# An antibody Fv against a YceI family protein

The starting design is an antibody Fv that meets a YceI family protein from Cytophagales with loops from both chains. The complexes described here are modeled, and every binding outcome is a prediction drawn from them, not a measurement.

Target: MTIIFNYLFTQTRDGFITRVPVRIQAGGLLEKGINLDTFNLNGVDLHQWMGKSLDVDIEGGIYSISGLADQ

Starting design: VH: EVQLVQSGAEVKKPGESLKISCKGSGYNFLKVPIGWVRQMPGKGLEWMGDILPGPNIITYSEKFKVQVTISADKSISTAYLQWSSLKASDTAMYYCARNNDPSEKNFVLGLEYWGQGTLVTVSS VL: DIVMTQTPLSLSVTPGQPASISCRSSQSLLDRNGINVLHWYLQKPGQSPQLLIYKGSNRASGVPDRFSGSGSGTDFTLKISRVEAEDVGVYYCSQTLQDPHTFGQGTKVEIK

Binder residues carry the prefix H: (heavy) or L: (light) and are numbered sequentially along each chain. Target residues have no prefix.

H:P33, H:L52 and H:L109 gather around Y7, on a target helix. H:P55 and H:I57 cover a largely nonpolar patch of M1, I3, V20 and Y63, while H:D50 and L:D99 form salt bridges with R19. CDR-L3 lies along the strand at T10 and Q11, and CDR-L1 reaches R13, H47 and M50.

Each round makes one change to the parent, the best design so far, and only a superior variant replaces it.

## Around R19, R13 and Y7

Round 1 changes D to A at position L:99, and predicted affinity falls. The aspartate pairs with R19, rests against T10 and hydrogen-bonds to it through the binder's backbone. The variant has no reliable pose, but alanine cannot form the salt bridge, which is the likely cost.

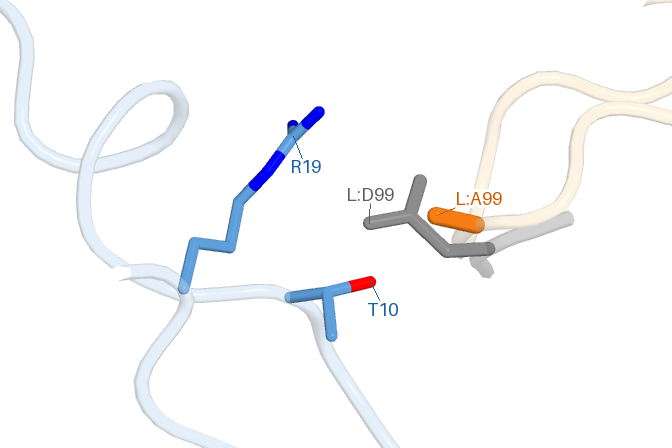
D to A at L:99, overlaid on the parent's pose, with the old side chain gray, the new one orange and target T10 and R19 blue. Each close-up shows one of several predicted models, with close polar atoms joined by dashes; the text goes by what most predictions agree on, which may be fewer bonds.

In round 2, L to T at position H:30 brings a predicted loss. This CDR-H1 leucine has no stable contact with the target, and the variant cannot be placed with confidence, so contacts do not explain the result.

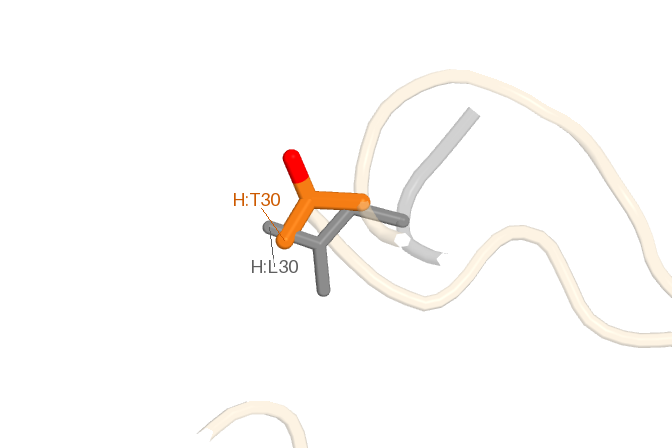
L to T at H:30, with no target residue near enough to draw.

Round 3, Q to W at position L:27, leaves predicted affinity about level, and the parent stays. Packing against R13 replaces a hydrogen bond to it. Elsewhere, L:Q98 gains a bond to the Q11 backbone and L:R32 loses one to the R13 backbone. These exchanges appear to cancel.

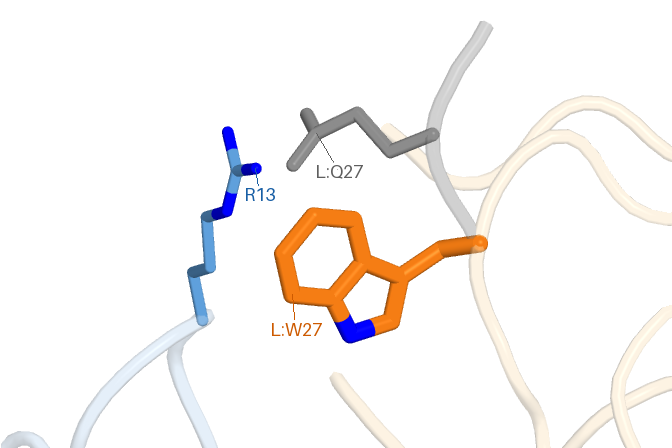
Q to W at L:27, beside target R13.

Changing L to K at position H:109 in round 4 is expected to reduce affinity. This CDR-H3 leucine lies against Y7. The variant's pose is uncertain, but a charged amine probably makes a poor substitute for nonpolar surface in this cluster.

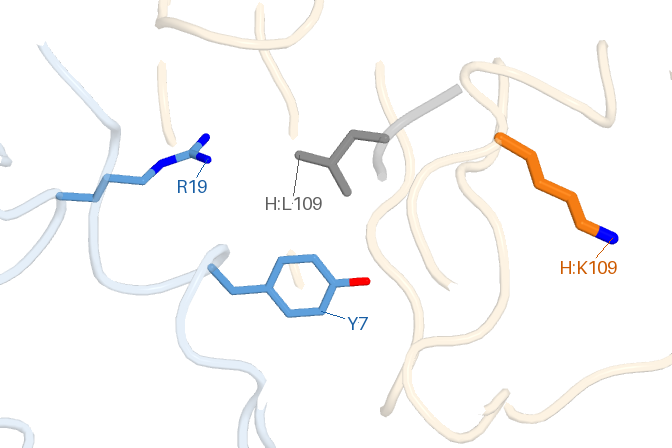
L to K at H:109, overlaid on the parent's pose, with target Y7 and R19.

## The light-chain loops at Q11 and M50

Round 5 changes R to M at position L:32 and is inferior by the score. Arginine hydrogen-bonds to H47 and to the backbone of R13 and D14, and it touches D14, F39, H47 and M50. No dependable pose emerges for methionine, which keeps a flexible chain but lacks the donor groups that probably secure it.

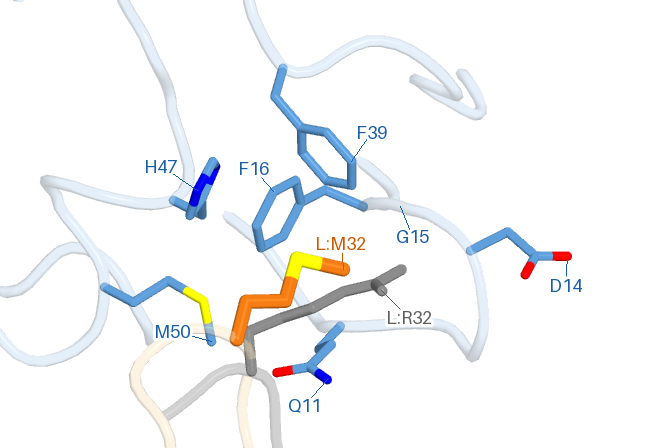
R to M at L:32, among target residues including D14, F39, H47 and M50.

With L to V at position L:97 in round 6, predicted affinity falls. Leucine sits against Q11. The shorter, beta-branched valine may not reach as well, though the model is too unsure to show this.

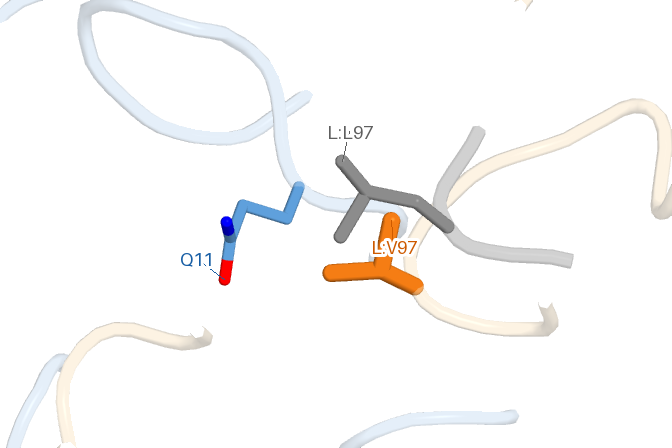
L to V at L:97, beside target Q11.

Round 7, N to D at position L:33, gives a predicted loss. Asparagine only grazes M50, and the variant's placement is unresolved. A negative charge may be unwelcome here, but so slight a contact explains little.

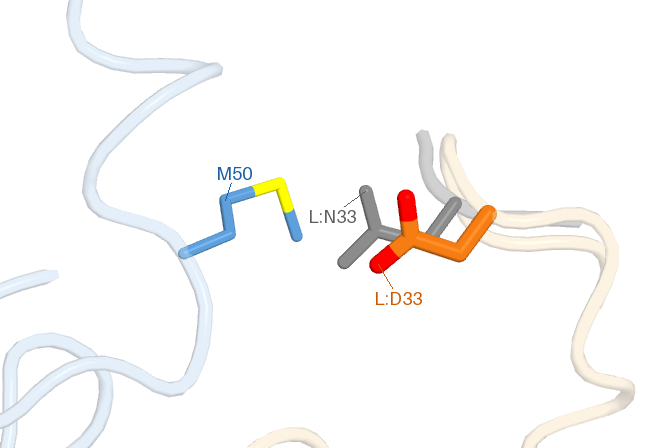
N to D at L:33, overlaid on the parent's pose, with target M50.

## The Y7 helix and the surfaces on either side

In round 8, P to F at position H:33 is expected to reduce affinity. The compact proline of CDR-H1 touches Y7, whereas the variant finds no convincing fit. A phenyl ring plausibly crowds the tyrosine.

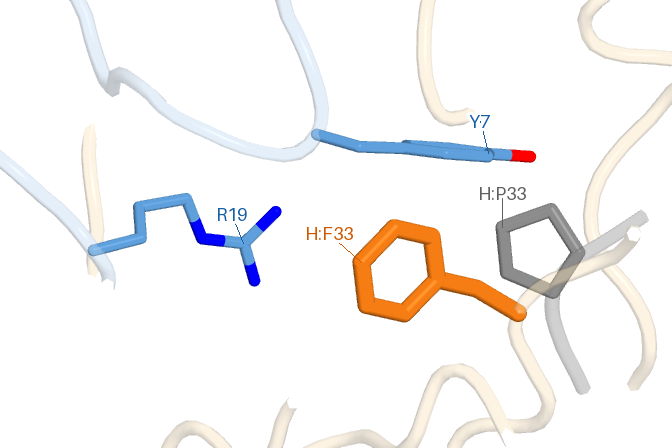
P to F at H:33, with target Y7 and R19.

Round 9 changes N to I at position L:33, and predicted affinity falls. The faint contact with M50 gives way to an uncertain pose. Since both aspartate and isoleucine fare worse, the position may prefer a neutral polar group that can donate a hydrogen bond.

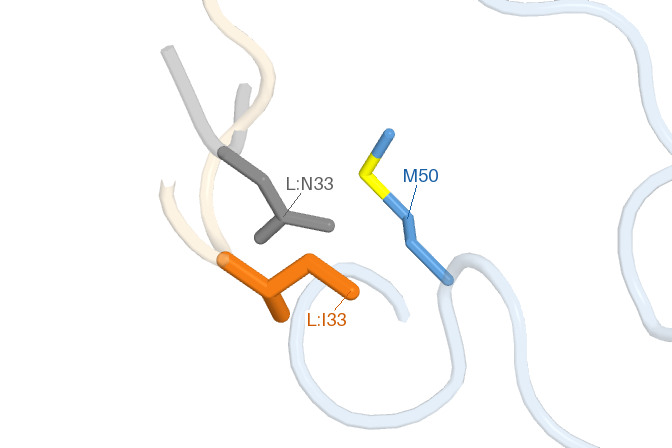
N to I at L:33, beside target M50.

The round 10 variant, L to I at position H:52, is inferior by the score. This CDR-H2 leucine presses on Y7, and its isomer yields no trustworthy pose. The two are equally large and similarly nonpolar, so the location of the branch probably matters.

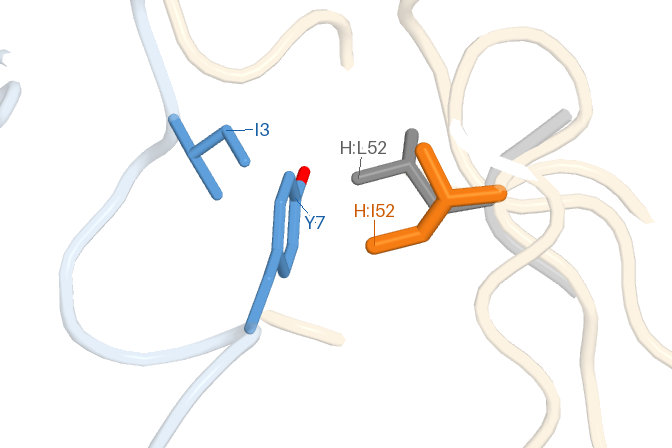
L to I at H:52, overlaid on the parent's pose, with target I3 and Y7.

Round 11 changes L to Q at position L:97, for a predicted loss. The variant's contacts cannot be assigned with confidence. A flexible amide may offer Q11 a poorer packing surface than leucine does.

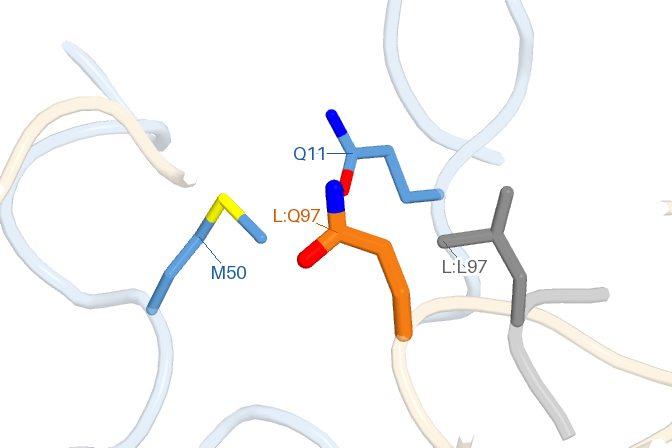
L to Q at L:97, with target Q11 and M50.

In round 12, I to W at position H:57 is expected to reduce affinity. Isoleucine nestles among I3, V20 and Y63. Tryptophan leaves the pose in doubt, and its indole is probably too bulky for that space.

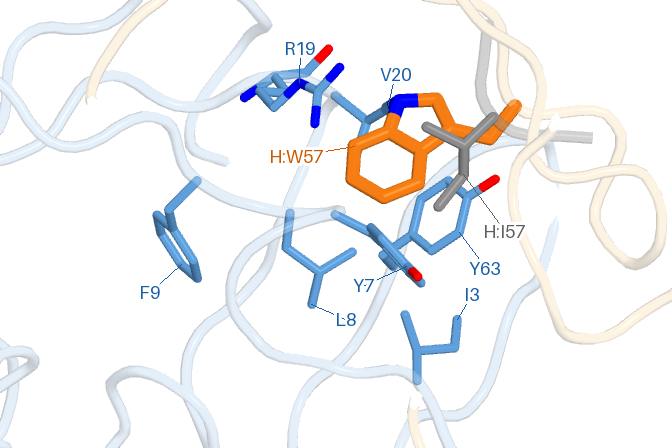
I to W at H:57, among target residues including I3, V20 and Y63.

## CDR-H1 at Y7 and CDR-L3 at Q11

Round 13 changes P to N at position H:33. Predicted affinity rises, and the variant becomes the parent. Asparagine still touches Y7, and its backbone now hydrogen-bonds to it, plausibly through the amide hydrogen that proline lacks. H:N99 also gains a bond to Y7, the H:F107 backbone bonds to N6, and L:N33 settles against M50.

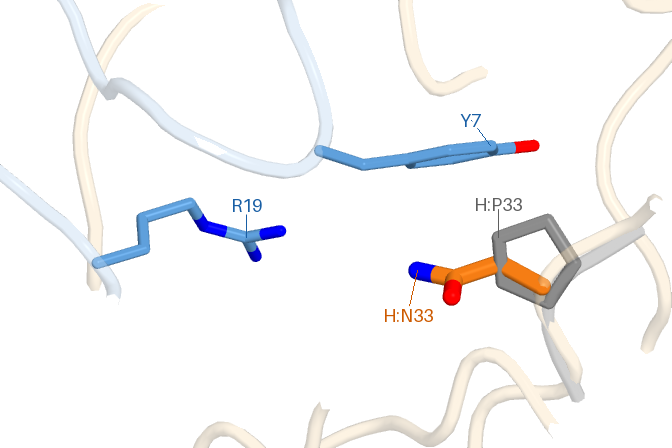
P to N at H:33, with target Y7 and R19.

In round 14, L to Y at position L:97 brings a predicted gain and is carried forward. In the current parent, leucine packs against Q11, shares a backbone-to-backbone hydrogen bond with it, and bonds to T10 through its own main chain. Tyrosine keeps both Q11 contacts and trades the T10 bond for one to the T12 backbone. Next door, L:Q98 gains packing on Q11 and a bond to its backbone, while L:N33 loses its packing with M50. A broad ring with a distant hydroxyl may supply a combination of surface and reach that leucine, valine and glutamine lack.

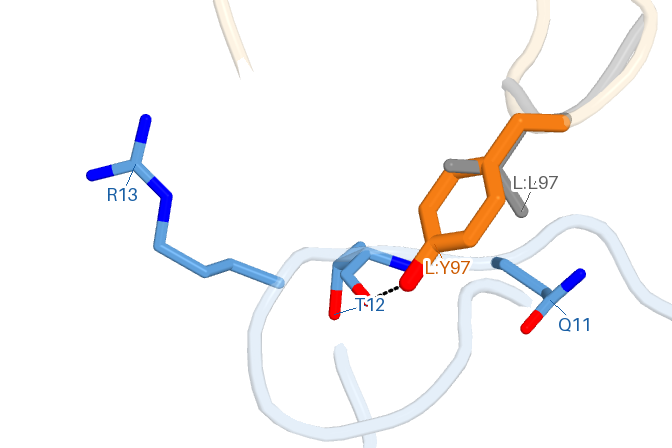
L to Y at L:97, with target Q11, T12 and R13.

Round 15, N to G at position H:33, is expected to enhance affinity greatly and gives the next parent. The backbone bond to Y7 survives, and although position H:33 no longer packs against the ring, H:N99 now does. The series suggests that this site needs an available backbone amide with minimal bulk: proline lacks the amide hydrogen, phenylalanine has it but is large, and glycine leaves the most room.

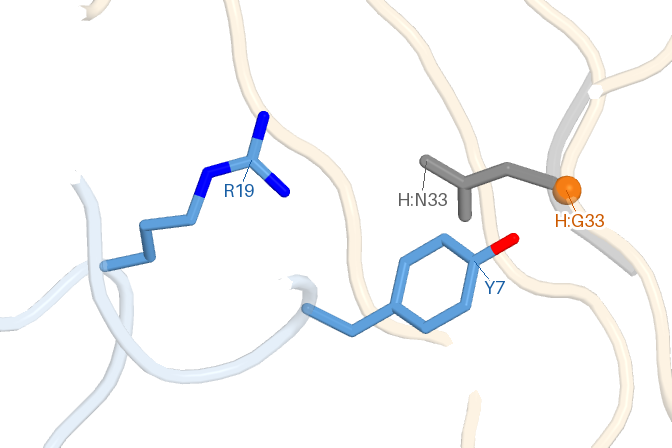
N to G at H:33, with target Y7 and R19.

## CDR-L1 at M50 and CDR-L3 along the strand

Round 16 changes D to Y at position L:31, and predicted affinity falls sharply. Aspartate touches only M50, whereas tyrosine also reaches G51 and hydrogen-bonds to N6. However, the pose shifts. H:G33 loses its bond to Y7, H:D50 its salt bridge with R19, and H:P55 its packing with I3. New contacts from H:L52 to I3, H:P55 to Y63 and H:T59 to R19 apparently cannot compensate. A side chain can improve its local contacts while displacing more valuable ones.

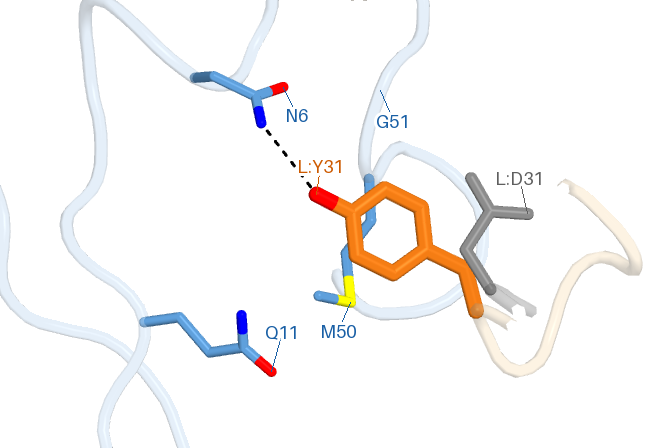
D to Y at L:31, with the parent overlaid on the variant's pose, near target N6, Q11, M50 and G51.

With Q to L at position L:98 in round 17, predicted affinity is essentially unchanged, and the parent is retained. Leucine stays against Q11 but gives up the hydrogen bond to its backbone. L:Y97 gains a main-chain bond to T10 and packing with T12, which may offset the loss.

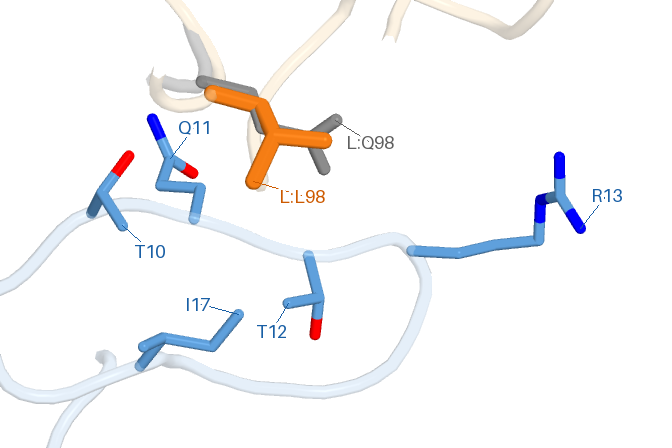
Q to L at L:98, with target T10, Q11, T12, R13 and I17.

## The interface as a whole

The best design is that of round 15. It differs from the start by P to G at position H:33 and L to Y at position L:97, and its predicted affinity is far higher, with a confidently modeled interface.

Final design: VH: EVQLVQSGAEVKKPGESLKISCKGSGYNFLKVGIGWVRQMPGKGLEWMGDILPGPNIITYSEKFKVQVTISADKSISTAYLQWSSLKASDTAMYYCARNNDPSEKNFVLGLEYWGQGTLVTVSS VL: DIVMTQTPLSLSVTPGQPASISCRSSQSLLDRNGINVLHWYLQKPGQSPQLLIYKGSNRASGVPDRFSGSGSGTDFTLKISRVEAEDVGVYYCSQTYQDPHTFGQGTKVEIK

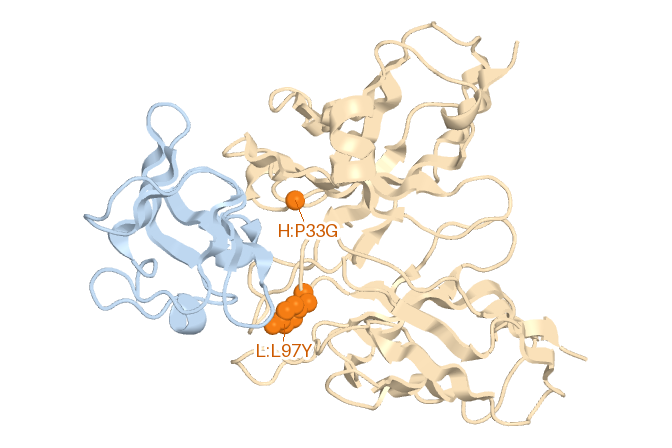
The final complex, with the target pale blue, the binder pale orange and side chains that differ from the start as orange spheres.

The predictions favor a close fit around Y7: glycine at H:33 for a backbone hydrogen bond, H:N99 against the ring, and leucines at H:52 and H:109. Alongside, H:F107 covers I4, N6, Y7 and G51, and a moderately sized aliphatic residue at H:57 suits the patch of I3, V20 and Y63. Acidic side chains at H:50 and L:99 meet R19.

On the light chain, the predictions favor tyrosine at L:97 along Q11 and T12, and asparagine at L:33, which bonds to the M50 backbone in the final model. Arginine is preferred to methionine at L:32, although it retains only its packing with H47. Positions L:27 and L:98 each tolerate the one alternative tried. The changes to avoid are bulky aromatics at H:33, H:57 or L:31, altered branching or added charge beside Y7, threonine at H:30, and anything that breaks a salt bridge to R19.